Student: The target here is the DUF4936 domain-containing protein from Aquitalea, and the binder is a nanobody. This is the target's sequence: MSCTVYVYFKIDPASGRQLLPALRQMQAALAVDGIRASLLRRADEAAAAPVQTWMEVYQGVEDVAQFRQQMQQALACFVGVEQMPPRHLECFQPLE
And this is the starting nanobody: QVQLQESGGGLVQAGGSLRLSCAASGRPLRYFDVGWFRQAPGKEREFVAAIFYNDGSTKYVDSVKGRFTISRDNSKNTVYLEMNSLKPEDTAVYYCGAIFQSLRLKIPPSSYDYWGQGTQVTVSS

Here is the predicted structure of the unmutated complex.
């Protein structure tokens, strides 16, 4: 049964604009083997808010432990671990 | 982005040897699976060899086993294809391709995201 992996973090808009191209490259690299990726911003926050909540979404994850390792490697490769604020990961599966 | 550049092609007599290089810039190749492919005139690009990012394990098409060796030098950000006992049938443009960390080796060219421009290998009788 596949899972959806959510990764969220808080980021100021200027840092977000600077990191966005690298984050998209990272997600494109992770979007293989049936995994689909997207990047979201919390809708009920003002666009000019000094701190925004962003969310990476990865659908179709079959092995969460392996995917976590792949995400760590992709972050190092495309973004740089020190460039990111603390990220919080949660996994969900469909209700049957 | 990963930029790939092949080199080392040329004209060689049957039975001869060549070493192809795939040099990368932009990102470290140690994070990527790398494959060599070739395309003869009028034919589709076909798989030759690949090397996995994690443990360096390799796969080869049957027609080159025992003759070709793929290897990686992370200090030079380069992957090599050593070609020995070359045959006229090996004549083709050789391309290197890369993909970020697959779950298993990808053989179809359509699975690879980054490509070089290719290097010509011509093996005369």
């Amino acid at each position: 049964m596949s899972c959806t992996v959510y990764v969220y973090f808080k980021i100021d808009p200027a840092s977000g604009r600077q990191l966005l191209p690298a984050l998209r490259q990272m997600q494109a690299a992770l979007a293989v083997d049936g995994i689909r990726a997207s990047l979201l911003r919390r809708a009920d926050e003002a666009a000019a808010a000094p701190v925004q909540t962003w969310m990476e979404v990865y659908q179709g994850v079959e092995d969460v432990a392996q995917f976590r390792q792949q995400m760590q490697q992709a972050l190092a490769c495309f973004v740089g671990v020190e460039q990111m604020p603390p990220r919080h990961l949660e996994c969900f599966q469909p209700l049957e | 982005q990963v930029q790939l550049q092949e080199s080392g092609g040329g004209l060689v007599q049957a039975g001869g040897s060549l070493r192809l290089s795939c040099a990368a810039s932009g990102r470290p190749l140690r994070y990527f699976d790398v494959g060599w492919f070739r395309q003869a005139p009028g034919k589709e690009r076909e798989f030759v060899a690949a090397i996995f990012y994690n443990d360096g394990s390799t796969k080869y098409v049957d027609s080159v086993k025992g003759r070709f060796t793929i290897s990686r030098d992370n200090s030079k950000n380069t992957v090599y294809l050593e070609m020995n006992s070359l045959k006229p049938e090996d004549t083709a443009v050789y391309y290197c391709g890369a993909i970020f960390q697959s779950l298993r080796l990808k053989i179809p060219p359509s699975s690879y995201d980054y490509w070089g421009q290719g290097t010509q290998v011509t093996v005369s009788s």
How does the starting design sit on the target?

Tutor: Mostly against helices, on a patch that is largely greasy: target Ala28, Ala29, Ala74, Cys77 and Phe78, with glutamines such as Gln25, Gln70 and Gln73 around it. Beside it is a loop carrying target Val32 and Asp33. From the binder's CDR1, Arg27 hydrogen-bonds to target Gln25, while Tyr31 and Phe32 lie against the helix around Cys77. From CDR3, Phe100 rests among Ala29, Gln73, Ala74 and Phe78, Leu103 uses its backbone to hydrogen-bond target Asp33, and Lys106 forms a salt bridge with that same aspartate. Numbering simply runs along each chain. Both the structures and the binding outcomes we discuss are computed, so however plausible they look, nothing here has been measured.

Student: Start with CDR1, then. Tell me whether R27P affects how the nanobody binds the target.

Tutor: It seems to: predicted binding improves, and R27P becomes the reference. Arg27 had a hydrogen bond to target Gln25 and contacts with Cys77 and Phe78; Pro27 keeps only Cys77, though binder Val2 now reaches Phe78. On contacts alone that looks like a loss. Perhaps the arginine's charge was worth little there, since none of the target residues it met is acidic.

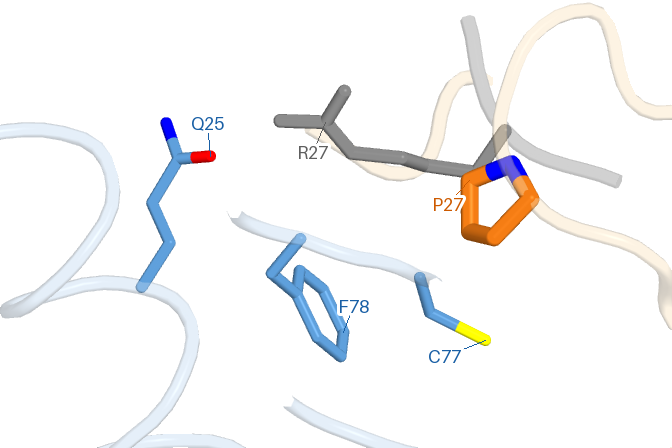
Close-up of R27P, with the old side chain in gray, the new one in orange and target Gln25, Cys77 and Phe78 in blue. Each close-up shows one of several predicted models, with close polar atoms joined by dashes; only those that persist from model to model count as bonds in the text.

Student: Now three replacements together, P28Y/Q101T/S102V, one in CDR1 and two in CDR3. Will the target be bound less tightly?

Tutor: Yes, far less tightly, by the prediction, so the reference stays as it is. In the reference, Gln101 does the most of the three: its backbone hydrogen-bonds target Gln70 and its side chain hydrogen-bonds target Gln73. Pro28 and Ser102 only graze Cys77 and Asp33. For the variant, the model finds no binding arrangement it trusts. Threonine is shorter than glutamine and may not reach Gln73, but the three changes can't be separated.

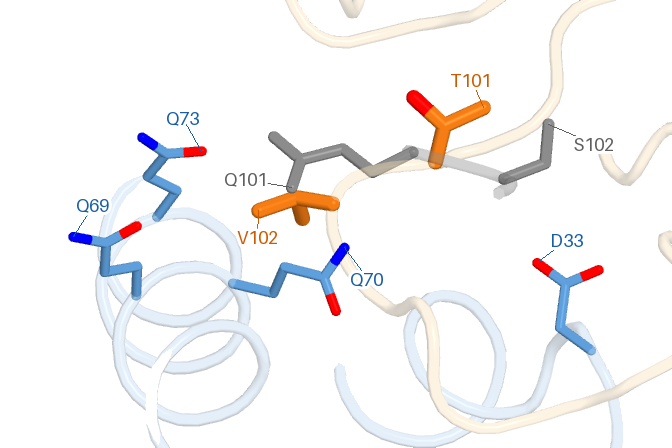
Close-up of Q101T and S102V, laid onto the earlier design's pose, with target Asp33, Gln69, Gln70 and Gln73.

Student: Take Y53T/F100Y/S102V, which touches CDR2 as well as CDR3. Is the nanobody predicted to bind better or worse?

Tutor: Worse, apparently, and by a wide margin, so the reference is kept. Phe100 now lies against target Ala29, Leu30, Gln73, Ala74 and Phe78, while Tyr53 makes light contact with Gln66 and Gln70, and Ser102 with Asp33. None of this survives as a reliable predicted pose. Tyrosine keeps the ring at 100 but adds a polar hydroxyl, which may suit a greasy pocket poorly. The other two replacements could share the blame.

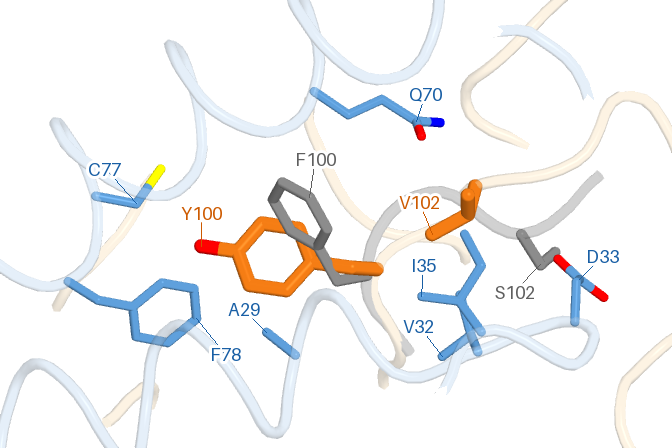
Close-up of F100Y and S102V, laid onto the earlier design's pose, with target Ala29, Val32, Asp33, Ile35, Gln70, Cys77 and Phe78.

Student: Here is a single replacement in CDR1: Y31Q. Tell me whether it affects how the nanobody binds.

Tutor: It seems to: predicted binding weakens greatly, and the reference is unchanged. Tyr31 rests on target Gln73 and Cys77, and with glutamine there the model can no longer place the nanobody with confidence. Because nothing else changes, the loss belongs to this position. Glutamine is polar and has no aromatic ring, so it probably covers Cys77 less well.

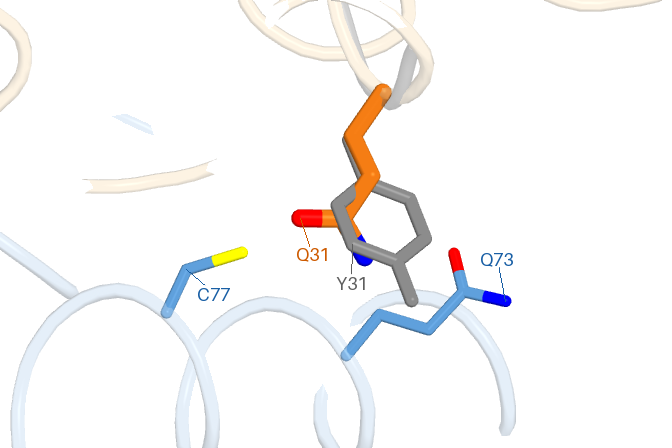
Close-up of Y31Q, laid onto the earlier design's pose, with target Gln73 and Cys77.

Student: Back in CDR3, will the target be bound less tightly after I99V/Q101N? Both look like small trims.

Tutor: Yes, much less tightly, as predicted, and the reference holds. Ile99 lies against target Val32, and Gln101 has its hydrogen bonds to Gln70 and Gln73. Neither set of contacts is retained in a dependable pose. Asparagine has the same amide group as glutamine on a shorter chain, so it may fall short of Gln73. This variant alone doesn't say how much the valine matters.

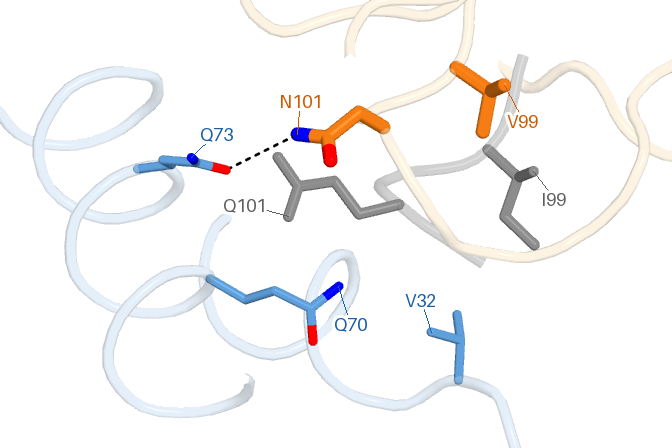
Close-up of Q101N and I99V, with target Val32, Gln70 and Gln73.

Student: What about P27R/Q101G, which puts the original arginine back and strips the side chain from 101? Better or worse?

Tutor: Worse, apparently, and by a lot, so Pro27 and Gln101 both stay in the reference. Pro27 touches target Cys77, and Gln101 bonds to Gln70 and Gln73. The starting design already carried Arg27 and still had a modelled interface, so the glycine is the likelier cause of the collapse. It has no side chain to hydrogen-bond Gln73, and it may also loosen the loop.

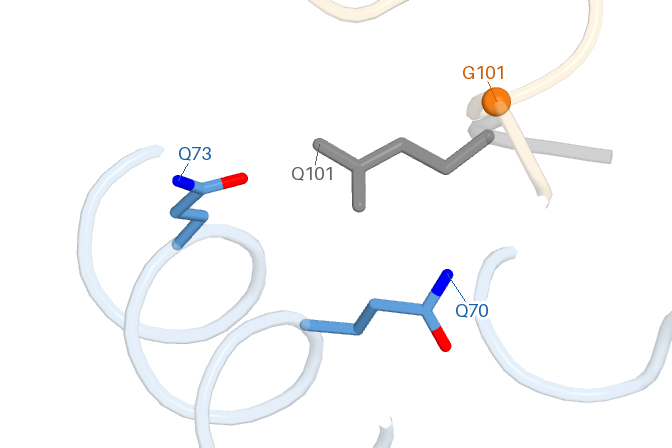
Close-up of Q101G, laid onto the earlier design's pose, with target Gln70 and Gln73.

Student: Tell me whether S102P/L103F/Y114L, all in CDR3, affects binding.

Tutor: It seems to: the prediction is far weaker binding, and the reference carries on. Leu103 sits by target Asp33 and hydrogen-bonds it through the backbone; Ser102 lightly touches that aspartate, and Tyr114 brushes Ala29 and Phe78. The model offers no trustworthy pose for the variant. Proline is rigid, so it could disturb the stretch of backbone that 103 relies on, though any of the three may be responsible.

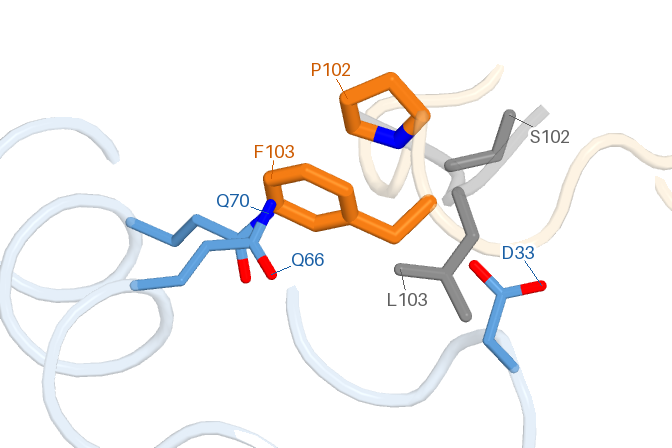
Close-up of L103F and S102P, laid onto the earlier design's pose, with target Asp33, Gln66 and Gln70.

Student: Will the target be bound less tightly after F32W/F100R/K106H?

Tutor: Yes, far less tightly, according to the model, so the reference is not replaced. Phe32 lies against target Phe78, Phe100 fills the greasy patch from Ala29 to Phe78, and Lys106 pairs with Asp33. All of that is lost from any confident pose. Arginine at 100 would bring a charge into greasy surroundings, and histidine usually carries less positive charge than lysine. Those are reasonable suspects, but the variant doesn't isolate either.

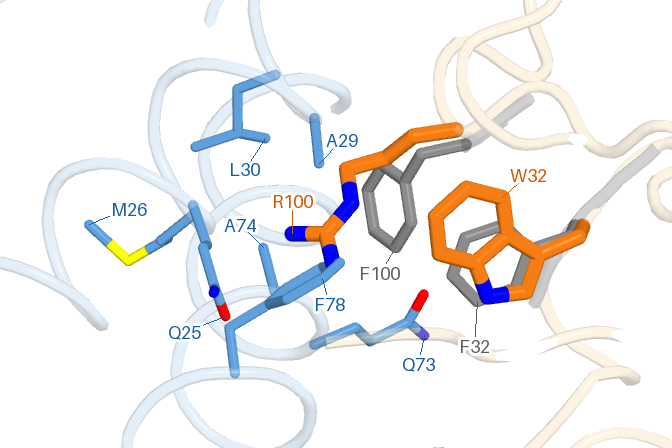
Close-up of F100R and F32W, laid onto the earlier design's pose, with target Gln25, Met26, Ala29, Leu30, Gln73, Ala74 and Phe78.

Student: What does the model expect after Y31H/I99Y/F100I, tighter binding or looser? Isoleucine at least stays greasy.

Tutor: Looser, apparently, again by a large margin, and the reference remains. Tyr31 covers target Gln73 and Cys77, Ile99 meets Val32, and Phe100 spans Ala29, Leu30, Gln73, Ala74 and Phe78. The variant gets no convincing pose. Isoleucine is greasy but has no flat ring, so it may fill Phe100's place less completely. With position 31 changed too, that stays a guess.

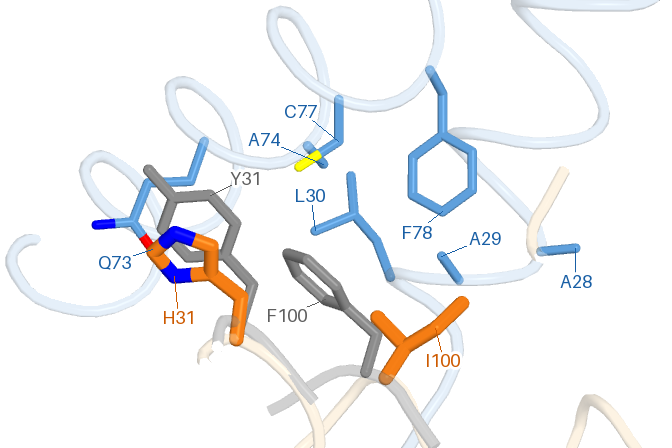
Close-up of F100I and Y31H, laid onto the earlier design's pose, with target Ala28, Ala29, Leu30, Gln73, Ala74, Cys77 and Phe78.

Student: Tell me whether F100D/L103V/Y114H affects how the nanobody binds.

Tutor: It seems to: predicted binding drops sharply, and the reference stands. Phe100 has its broad greasy contact, Leu103 its place beside target Asp33, and Tyr114 its light touch on Ala29 and Phe78. With the replacements, the model can't settle on a pose. Aspartate at 100 is the plainest mismatch, being a charged group where the target offers mostly greasy side chains, but the effect belongs to the set.

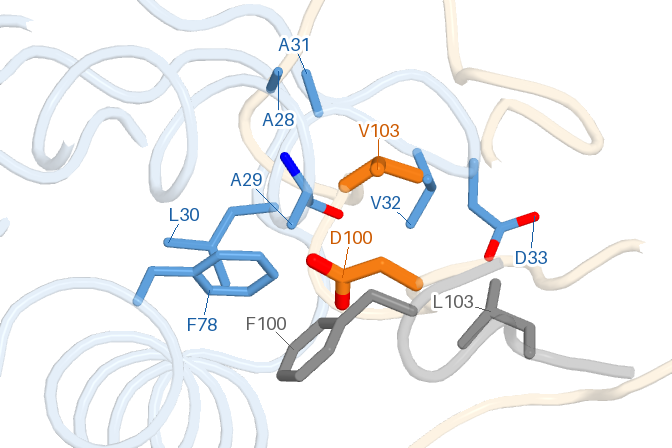
Close-up of F100D and L103V, laid onto the earlier design's pose, with target Ala28, Ala29, Leu30, Ala31, Val32, Asp33 and Phe78.

Student: And F100V/S102H/K106R? Will the target be bound less tightly?

Tutor: Yes, much less tightly, by the prediction, with no change of reference. Phe100 loses its modelled contacts with the greasy patch, Ser102 its slight contact with target Asp33, and Lys106 its salt bridge to that residue. Arginine keeps the positive charge at 106, so charge alone doesn't explain the failure. Valine is much smaller than phenylalanine and may leave the patch partly uncovered.

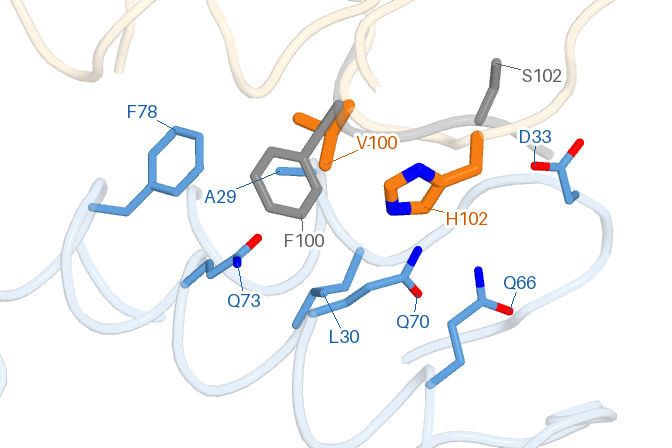
Close-up of F100V and S102H, laid onto the earlier design's pose, with target Ala29, Leu30, Asp33, Gln66, Gln70, Gln73 and Phe78.

Student: Y114V comes by itself. Tyr114 is near the end of CDR3. Better or worse?

Tutor: Worse, apparently, and far worse, so Tyr114 stays in the reference. That is a surprise from the contacts, since this tyrosine only brushes target Ala29 and Phe78, yet without it the predicted pose is no longer reliable. The contacts don't account for so large a loss. One possibility is that the bulky ring helps support the CDR3 loop itself.

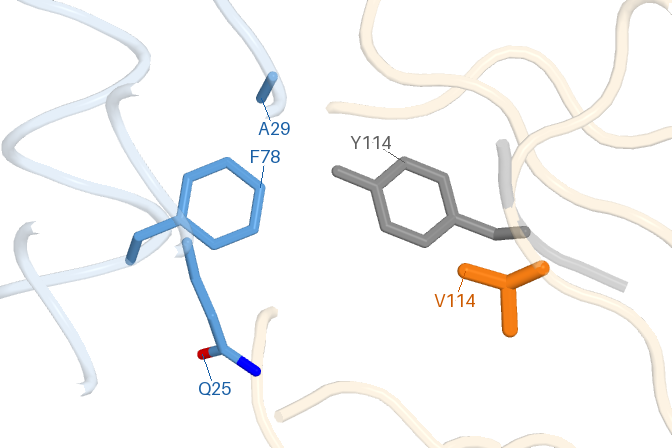
Close-up of Y114V, with target Gln25, Ala29 and Phe78.

Student: Tell me whether P28F/Y31F/Y53Q affects binding. Position 31 keeps its ring this time.

Tutor: It seems to: the model predicts much weaker binding, and the reference is kept. Tyr31 rests on target Gln73 and Cys77, Pro28 skims Cys77, and Tyr53 lightly meets Gln66 and Gln70. None of these contacts is held in a confident pose. Phenylalanine removes only the hydroxyl at 31, so the cause could as easily be the bulkier residue at 28 or the lost ring at 53. The contacts don't decide it.

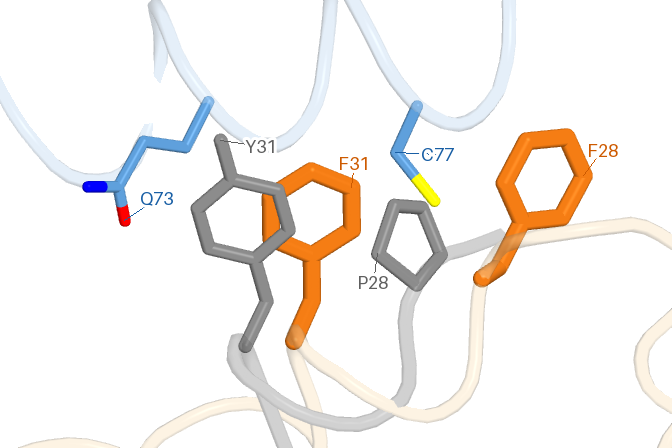
Close-up of Y31F and P28F, with target Gln73 and Cys77.

Student: Next is L103Q/D113R, both in CDR3. Will the target be bound less tightly?

Tutor: No, more tightly, by the prediction, and both replacements enter the reference. Gln103 keeps what Leu103 had, the backbone hydrogen bond to target Asp33 and contact with that residue. Asp113 had only skimmed Ala28 and Val32, whereas the side chain of Arg113 hydrogen-bonds the target's backbone at Ala28 and Ala31 and lies against Ala28. Those new contacts may explain the gain, though the two replacements weren't tried apart.

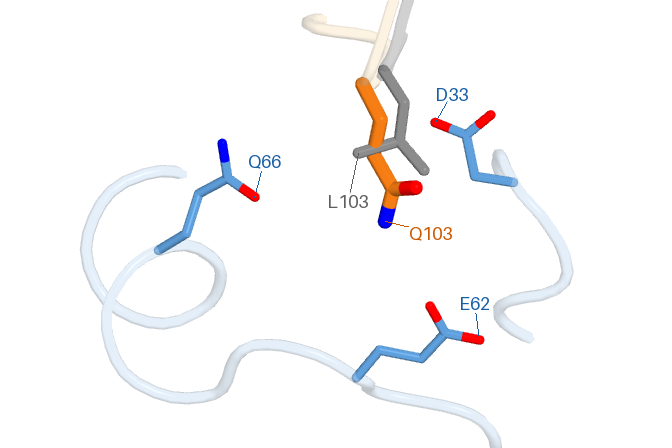
Close-up of L103Q, with target Asp33, Glu62 and Gln66.

Student: On that new reference, is Y31Q/I107R predicted to be better or worse?

Tutor: Worse, apparently, by a large margin, so neither is carried forward. This time there is a pose to read. Gln31 still touches target Cys77 but loses Gln73. Arg107 gains a salt bridge with target Asp33, but Lys106 gives up its own, so one charge pairing replaces another. Ser102 and Arg104 also pick up contacts with Asp33, while Gln103 stops lying against it. Y31Q was costly alone too, so the lost tyrosine is probably part of the problem.

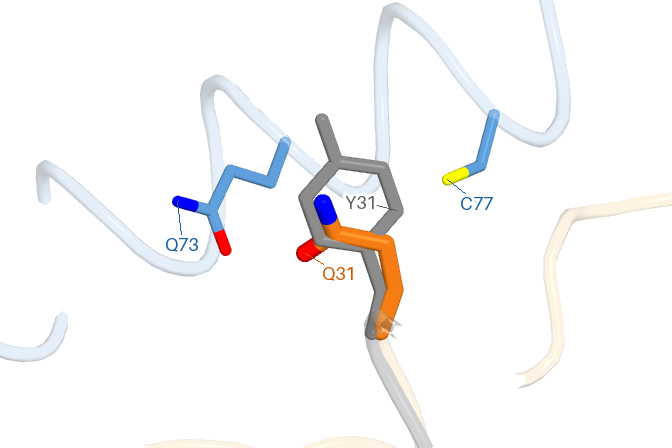
Close-up of Y31Q, with target Gln73 and Cys77.

Student: Tell me whether P28F/F100N/Q103K affects how the nanobody binds.

Tutor: It seems to: predicted binding weakens severely, and the reference is unchanged. Phe100 by now touches target Gln70 as well as Ala29, Leu30, Gln73, Ala74 and Phe78, and Gln103 is settled at Asp33. The variant has no dependable pose. Asparagine is small and polar, a poor substitute for a large greasy ring, though the changes at 28 and 103 may contribute.

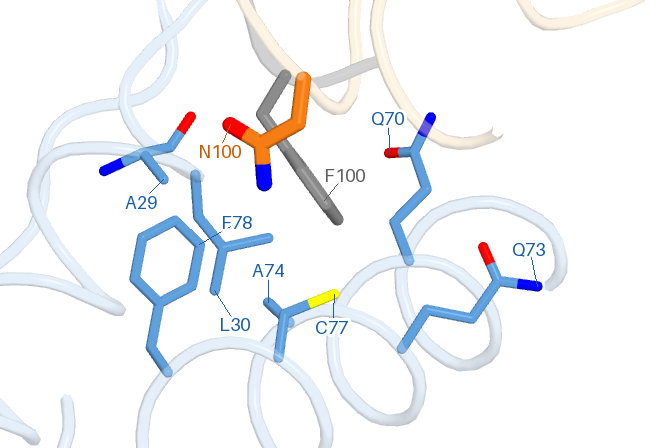
Close-up of F100N, laid onto the earlier design's pose, with target Ala29, Leu30, Gln70, Gln73, Ala74, Cys77 and Phe78.

Student: Now D33N/N54D/I99V, one replacement in each CDR. The Asp33 here is the binder's own. Will the target be bound less tightly?

Tutor: No, far more tightly, as predicted, and all three join the reference. Binder positions 33 and 54 have no steady contact with the target before or after, and Val99 touches target Val32 more lightly than Ile99 did. Elsewhere, Ser102 gains a hydrogen bond to target Asp33, and Gln103 shifts its side contact from Asp33 to Gln66. These changes seem too modest to explain so large a gain, and the three replacements can't be separated.

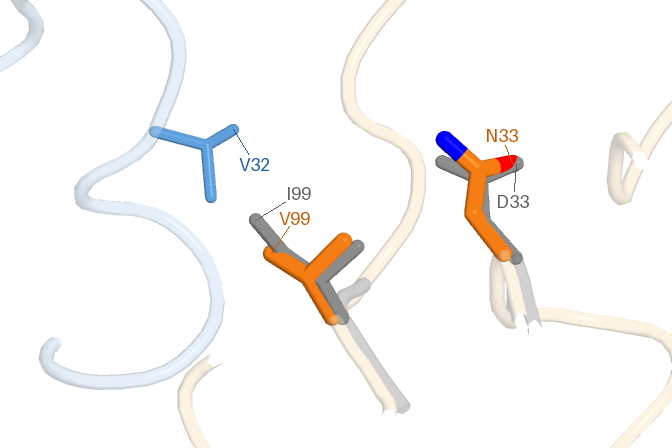
Close-up of I99V and D33N, with target Val32.

Student: So which design comes out on top?

Tutor: That last variant, whose predicted binding is far stronger than the starting design's. It carries R27P, D33N, N54D, I99V, L103Q and D113R. Its sequence is: QVQLQESGGGLVQAGGSLRLSCAASGPPLRYFNVGWFRQAPGKEREFVAAIFYDDGSTKYVDSVKGRFTISRDNSKNTVYLEMNSLKPEDTAVYYCGAVFQSQRLKIPPSSYRYWGQGTQVTVSS

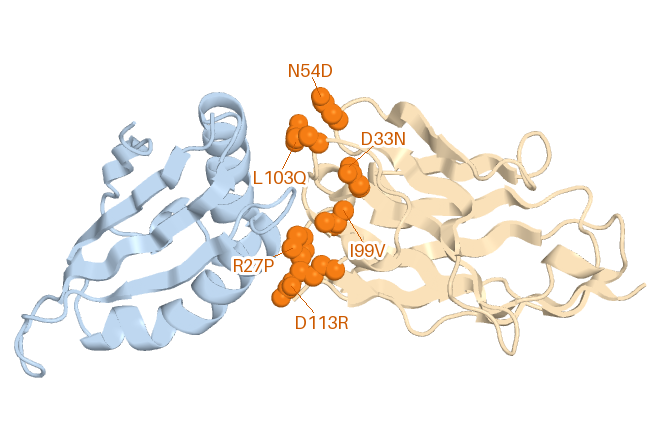
The whole final complex, with the target in pale blue, the binder in pale orange and the side chains that differ from the start as orange spheres.

Student: What, then, does this target want from a binder?

Tutor: The predictions favor a large greasy ring at binder position 100, set against target Ala29, Leu30, Ala74 and Phe78. Every variant that replaced Phe100, whether with tyrosine, arginine, isoleucine, aspartate, valine or asparagine, fared far worse, though always alongside other changes. They also favor tyrosine at 31, over target Gln73 and Cys77, and at 114; Y31Q and Y114V each failed alone. Phe32 lies against Phe78, and its one replacement, tryptophan, came in a failing set.

Glutamine looks best at 101, where its backbone bonds to target Gln70 and its side chain to Gln73. Threonine, asparagine and glycine all went with large losses, the glycine case being the clearest. Around target Asp33, the predictions favor a positive charge, supplied by Lys106, with Ser102 and the backbone of Gln103 hydrogen-bonding the same residue. Moving the salt bridge to position 107 came with a loss, though Y31Q was there too.

Some positions are more forgiving. Proline at 27 is preferred to arginine, and arginine at 113 came in with a gain and still lies against target Ala28. Valine at 99 appears in both a failing and a winning set, so it isn't harmful in itself. What the predictions advise against is putting charged, polar or undersized side chains at 100, giving up the tyrosines at 31 and 114, or shortening Gln101. The benefit of changing binder positions 33 and 54 remains unexplained.